Engineer: The target is a bacterial acyl-CoA-binding protein: MSDLQARFEEAVAQSKTLPERPDNFTLLRIYALFKQGTEGDVSGTRPGMTDFVGRAKFDAWEMLKGKSKEEAQEAYVALVDELKG

The starting nanobody, numbered sequentially along its chain, is: QVQLVESGGGLVQPGGSLRLSCAASGFNFGLSIMNWVRQPPGKGLEWVSDIMPGSNFKTYVDSVEGRFTIIRDNDKKMVYLQMTSLKTEDTAVYYCAKDAGFGGLDGFSHEGQGTQVTVSS

Here is the predicted structure of the unmutated complex.
Amino acid sequence: MSDLQARFEEAVAQSKTLPERPDNFTLLRIYALFKQGTEGDVSGTRPGMTDFVGRAKFDAWEMLKGKSKEEAQEAYVALVDELKG
Amino acid sequence: QVQLVESGGGLVQPGGSLRLSCAASGFNFGLSIMNWVRQPPGKGLEWVSDIMPGSNFKTYVDSVEGRFTIIRDNDKKMVYLQMTSLKTEDTAVYYCAKDAGFGGLDGFSHEGQGTQVTVSS
């Protein structure tokens, strides 16, 4: 297990115990970094017009297109660390 | 190999409640976004809800917001969908899915048989 992979898995575990739900903007960034870090570039079909939450999540992930899995994992770790305070 | 087993469906009247369960195995559940999708009679798959590994990070399609709650138990590798205020348009086969397509139908892998929910008076 690489050092980054270990740090990423620890950040995921710590995200389960955050004391408060982050605001919606922060949730979209958490989601996007997680998807980019685990699956890479955005895939699938952009959700339909009535799925506003799904569209926002797809678009947030799409903004990270081209970022490596490793870069996204590092950013995810940093964001979770910030949310812990 | 990925295995997902849905259960808890049934016949209920409008306004009723059901709790669906999904038992997962064969993958790193703790690092997976888990989803519920449904297939109404004669229609394609519709995304319903997802939950990130952080259990407080959940989203829903607008039509079920406030009525359905997605829950995960990482220790038991279980996902649940608590459904209340059920409507006839909620009638469908419900599937859970790992890292499924984002709000859309593309790329959804339904590994289990699903569980039938029928809402009828």

Analyst: All structures and binding outcomes here are computer predictions, not measurements.

Engineer: The first round is D99P. The binder's D99 sits near a like charge, the target's E39. Summarise the consequence for binding.

Analyst: Reduced binding is predicted, so the starting design remains the baseline. The variant has no reliable pose. Proline may restrict the loop in a way that outweighs any relief from repulsion.

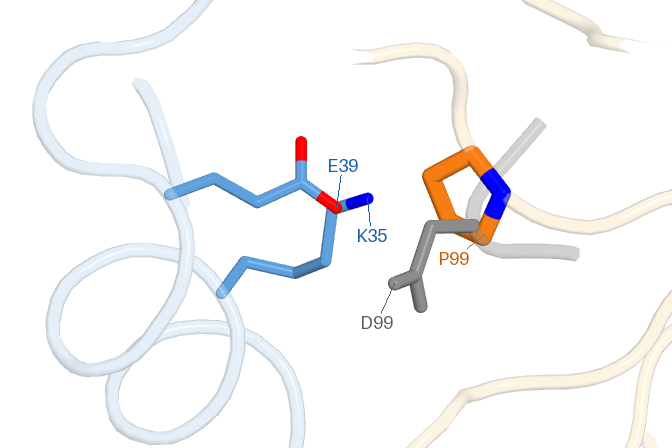
D99P laid onto the earlier pose, with the old side chain gray, the new one orange, and target residues K35 and E39 blue. Dashes in these pictures mark polar contacts in a single prediction; the text follows the consensus of the predictions, so the two can differ.

Engineer: D106E lengthens a binder residue with no consistent target contact. Would the variant bind more weakly than the baseline, or more strongly?

Analyst: Probably neither; the predictions are roughly equal, and D106 stays. Glutamate reaches the target's T45, apparently to little benefit.

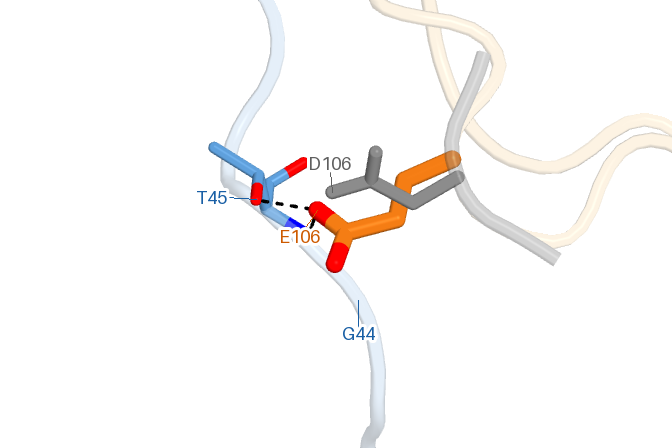
D106E beside target residues G44 and T45.

Engineer: The binder's D50 forms a salt bridge with the target's K57. Does D50F improve binding?

Analyst: Yes, in the prediction, and it joins the baseline. The ring lies against the target's L27, V53 and K57. The pose moves, bringing the binder's F57 to the target's V80 and L83, while the binder's T59 loses its hydrogen bond to the target's K57. Added nonpolar contact may outweigh the lost polar bonds in this pose.

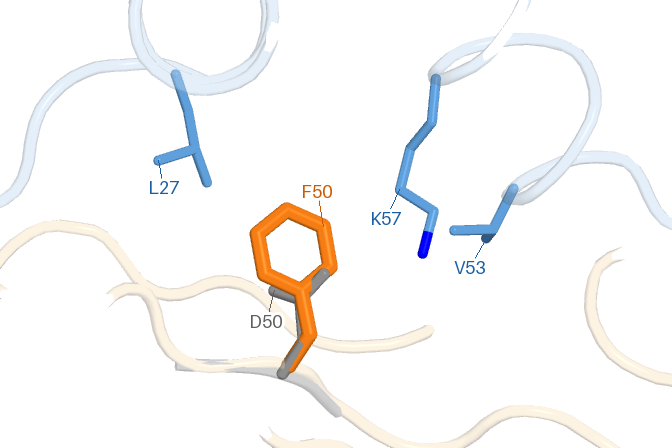
D50F with target residues L27, V53 and K57, the old binder laid onto the new pose.

Engineer: The binder's I33 rests against the target's Y31, F34 and K35. Up, down or flat: how does I33L affect binding?

Analyst: Sharply down, by prediction, with no dependable pose, so I33 stays. Leucine is the same size but branches farther from the backbone, which suggests that this helical patch selects for shape.

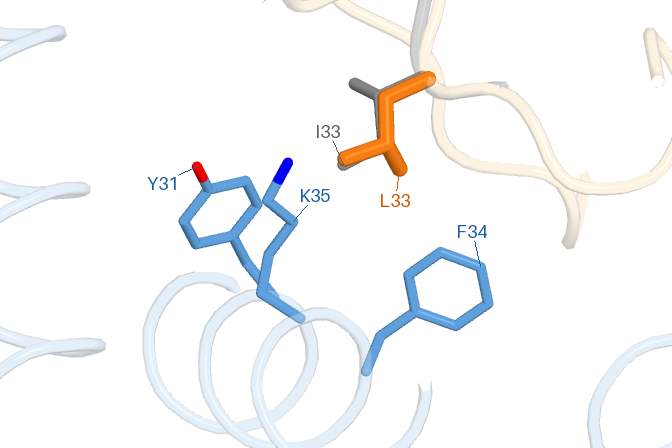
I33L against target residues Y31, F34 and K35.

Engineer: G107K adds a charge where the binder makes no lasting target contact. What is the consequence?

Analyst: Predicted binding is essentially unaltered, and glycine stays. Lysine finds no steady partner either, which probably explains the indifference.

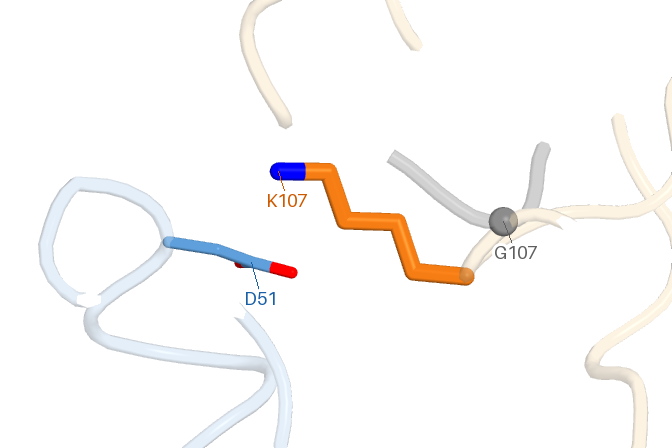
G107K with target residue D51.

Engineer: The binder's S55 only grazes the target's S15 and K16. Would S55V bind more weakly or more strongly?

Analyst: More strongly, the prediction says, so it is carried forward. Valine makes a backbone hydrogen bond to the target's S15 and nestles against S15, P22 and I30. As the pose shifts, the binder's L31 gains the target's E9, and the binder's F50 trades the target's L27 for Y31. A small hydrophobic side chain plausibly suits the proline and isoleucine surface better than a hydroxyl does.

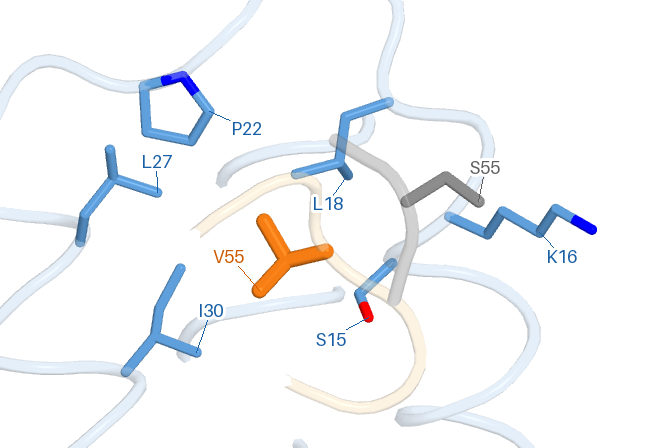
S55V among target residues S15, K16, L18, P22, L27 and I30.

Engineer: On this baseline, the binder's G107 still has no steady contact. Does G107K improve binding?

Analyst: No, it makes predicted binding far worse and is dropped. No convincing pose emerges. The contacts do not explain why a previously tolerated mutation now costs so much.

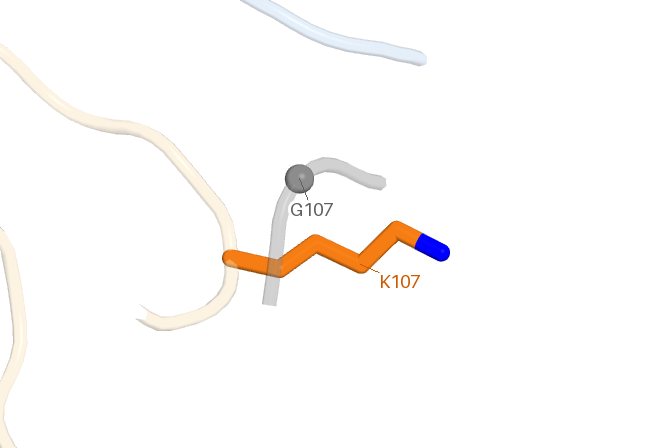
G107K laid onto the earlier pose, with no target residue near enough to draw.

Engineer: M52V shortens a binder side chain lying against the target's Y31 and F34. Up, down or flat?

Analyst: Far down in predicted binding, so M52 stays. The variant cannot be placed with confidence. Valine probably lacks the reach and flexibility that let methionine fit against those rings.

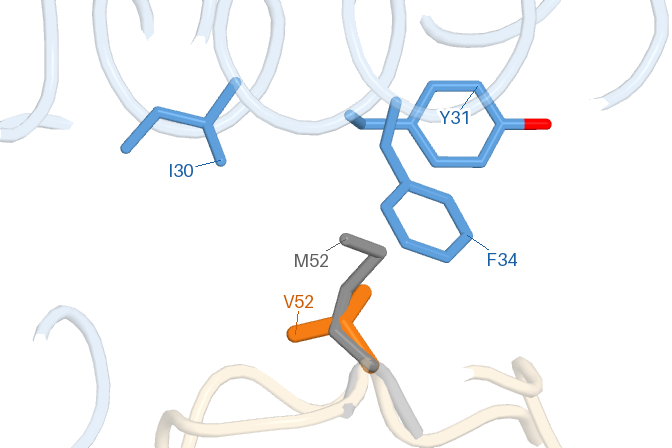
M52V laid onto the earlier pose, with target residues I30, Y31 and F34.

Engineer: The binder's P53 contacts the target's V12 and F34. Summarise the effect of P53M.

Analyst: Computed binding is about the same, and proline stays. Methionine keeps those partners and adds the target's K16. In a shifted pose, the binder's N35 gains a hydrogen bond to the target's K57, while the binder's V55 loses its bond to the target's S15. Gains and losses may cancel.

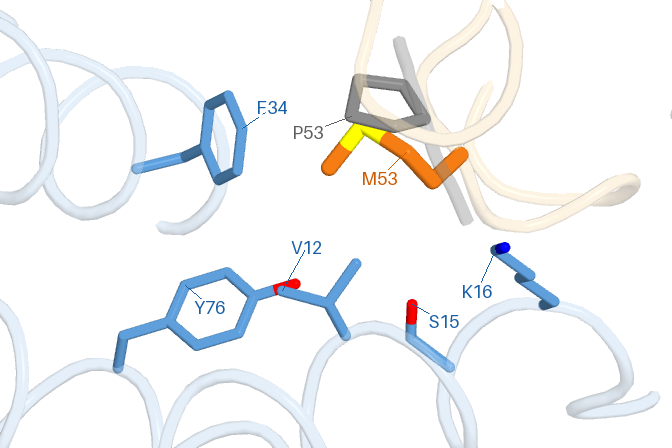
P53M among target residues V12, S15, K16, F34 and Y76.

Engineer: The binder's A100 just brushes the target's K35. Would A100R bind more weakly or more strongly?

Analyst: Stronger binding is expected, and R100 enters the baseline. Arginine itself only skims the target's K35 and E39. However, the binder's D99 gains a salt bridge to the target's K35, and the binder's F102 gains a backbone hydrogen bond with the target's S43 and contact with its G54. The benefit may come indirectly, through a better seated loop.

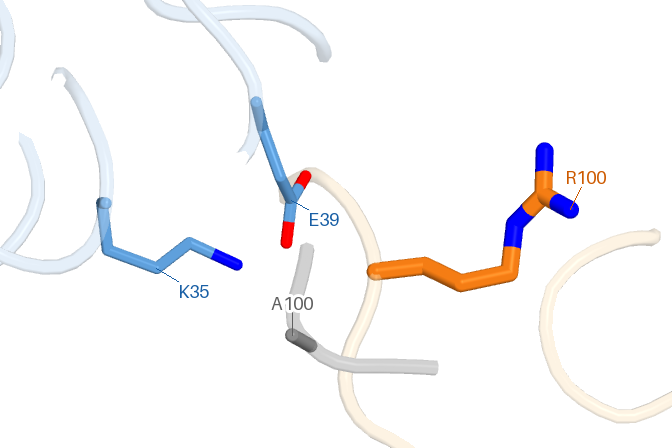
A100R near target residues K35 and E39.

Engineer: With R100 in place, the binder's G107 remains without a stable partner. Does G107K improve binding here?

Analyst: No, predicted binding is far worse, with no trustworthy pose, so glycine stays. Perhaps these later baselines need a backbone shape that glycine allows, but the contacts give no answer.

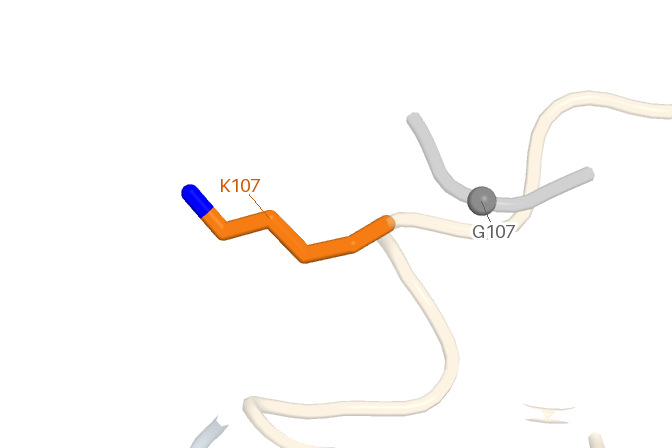
G107K overlaid on the earlier pose, with no target residue within drawing range.

Engineer: The binder's F50 now leans on the target's Y31 and K57, and F50D restores the original residue. Up, down or flat?

Analyst: Up, as modelled, making this the baseline. The salt bridge to the target's K57 returns, as does the hydrogen bond from the binder's T59 to that lysine. The binder's R100 pairs with the target's D51, although the bonds to the target's K35 and S43 are lost. Since the opposite swap helped earlier, the preference here appears to depend on the intervening mutations.

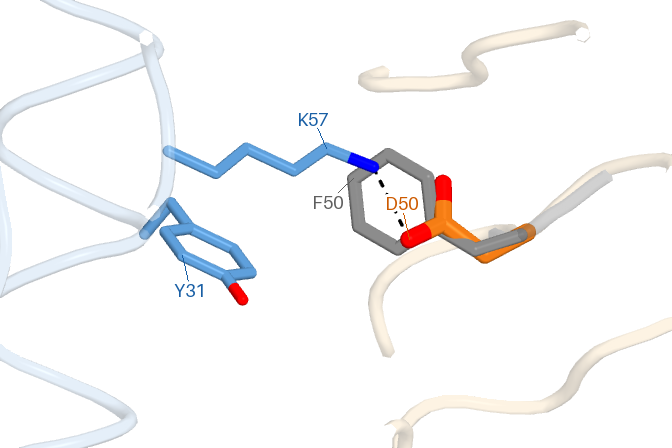
F50D beside target residues Y31 and K57.

Engineer: V55S is also a reversion. The binder's V55 touches the target's P22 and I30, and its backbone bonds to the target's S15. What is the consequence?

Analyst: Greatly reduced binding is predicted, so valine stays. Serine merely grazes the target's K16, and the binder's F57 moves off the target's L28 and Y31 onto S15 and L18. This supports the idea that valine anchors this edge of the interface.

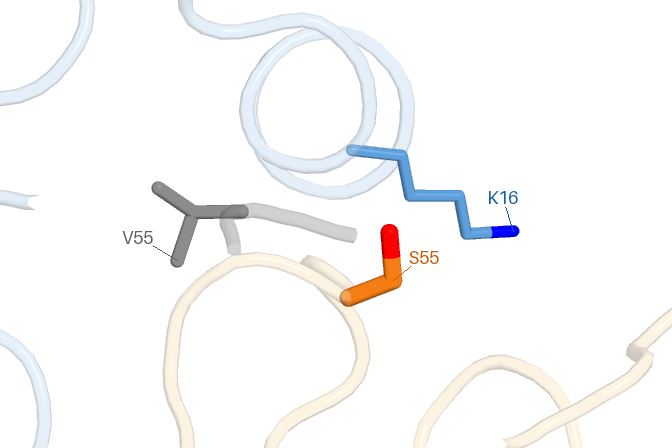
V55S with target residue K16, the old binder laid onto the new pose.

Engineer: The binder's G54 lightly touches the target's V12, S15 and K16. Would G54Q bind more weakly or more strongly?

Analyst: Much more weakly, by prediction, and glycine is kept. Glutamine contacts the target's S15 and hydrogen bonds to its backbone, but the binder's V55 loses its own hydrogen bond and its hold on the target's P22 and I30. The added bulk seems to displace a more valuable neighbour.

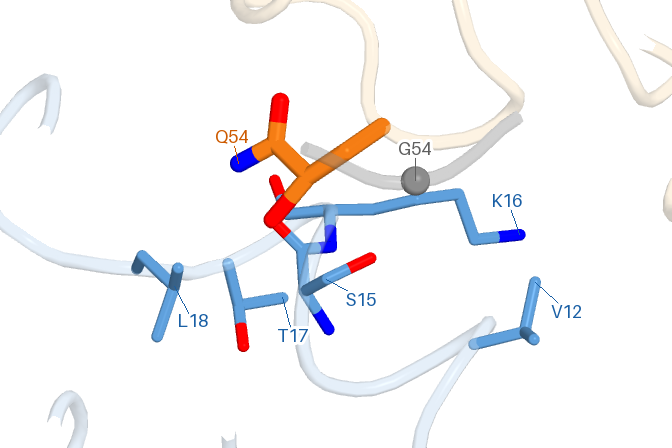
G54Q among target residues V12, S15, K16, T17 and L18.

Engineer: The binder's F102 sits among the target's G44, P47, G54, K57, F58 and W61, bonding backbone to backbone with T45. Does F102W improve binding?

Analyst: No, it is predicted to be roughly neutral, so F102 stays. Tryptophan keeps these contacts except those to the target's G44 and T45. The pocket seems to accept a larger aromatic ring without rewarding it.

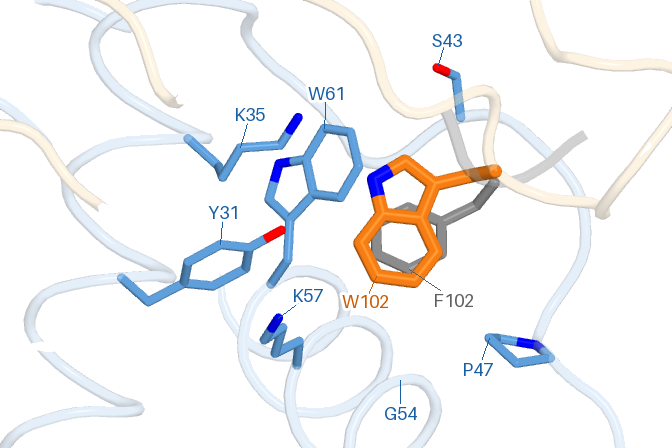
F102W among target residues Y31, K35, S43, P47, G54, K57 and W61.

Engineer: The binder's G103 makes only glancing contact with the target's G44 and T45. Is G103A up, down or flat?

Analyst: Flat in the prediction, leaving the baseline unchanged. Alanine brushes the target's G44. The binder's R100 loses its salt bridge with the target's D51 but also escapes the like charge of the target's K57, so the effects may offset each other.

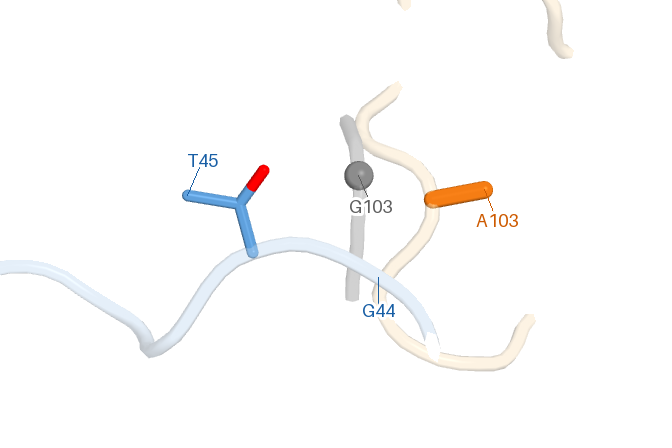
G103A beside target residues G44 and T45.

Engineer: The binder's M52 still lies against the target's Y31 and F34. Summarise the effect of M52I.

Analyst: Reduced binding is expected, and methionine stays. Isoleucine keeps the target's Y31 but loses F34, though the binder's V55 gains packing against the target's S15. As with valine at position 52, a shorter, branched chain probably cannot span the aromatic patch.

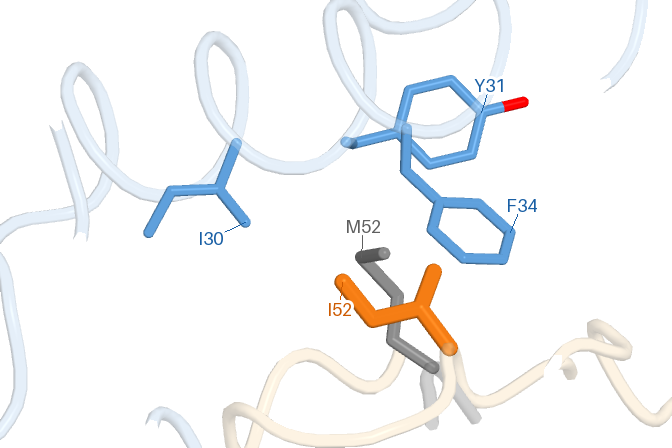
M52I with target residues I30, Y31 and F34.

Engineer: The binder's L31 rests on the target's E9 and V12. Would L31H bind more weakly or more strongly?

Analyst: Far more weakly, as computed, so leucine stays. Histidine touches the same residues, so the contacts alone do not explain it. A polar ring may be a poorer match for the target's V12.

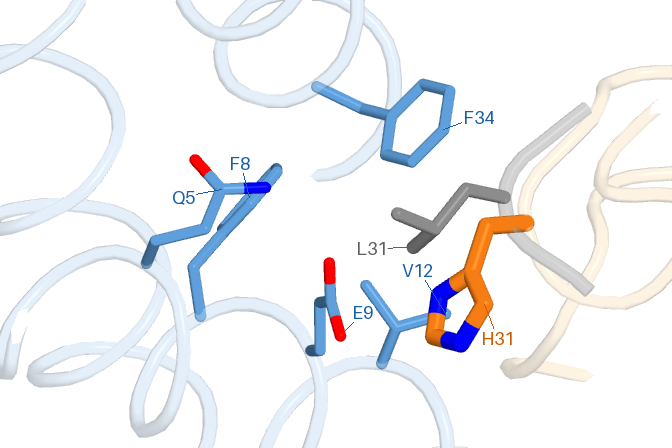
L31H among target residues Q5, F8, E9, V12 and F34.

Engineer: Which design is best overall?

Analyst: The S55V/A100R variant, which has a confidently modelled interface and is predicted to bind far better than the start: QVQLVESGGGLVQPGGSLRLSCAASGFNFGLSIMNWVRQPPGKGLEWVSDIMPGVNFKTYVDSVEGRFTIIRDNDKKMVYLQMTSLKTEDTAVYYCAKDRGFGGLDGFSHEGQGTQVTVSS

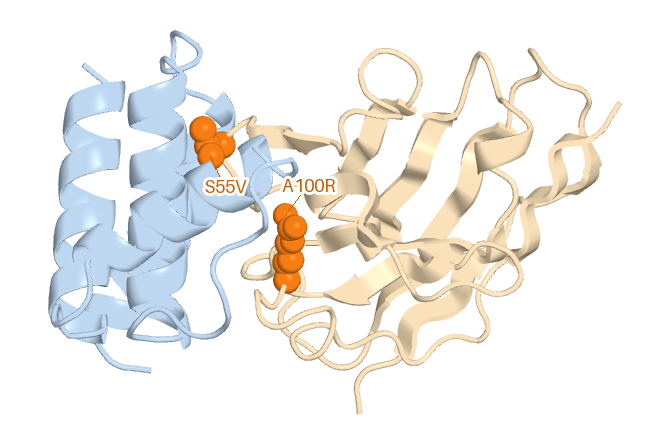
The final complex, with the target pale blue, the binder pale orange, and the side chains changed by S55V/A100R as orange spheres.

Engineer: What does this target want from a binder?

Analyst: The predictions favor closely fitted hydrophobic side chains along its helices. The binder's I33 and flexible M52 cover the target's Y31 and F34, the binder's L31 meets the target's V12, and the binder's V55 reaches the target's P22 and I30. The binder's F57, never varied, lies on the target's L27, L28 and Y31. At binder position 102, phenylalanine or tryptophan fits beside the target's P47, F58 and W61.

Charge preferences depend on context. In the best design, the binder's D50 and T59 hold the target's K57. Arginine is favored over alanine at binder position 100, though its salt bridge to the target's D51 may be dispensable.

In the binder, the predictions argue against leucine at 33, valine or isoleucine at 52, histidine at 31, serine at 55, glutamine's bulk at 54 and proline at 99. Once V55 is present, they also disfavor lysine at 107, even though that position has no steady contact with the target.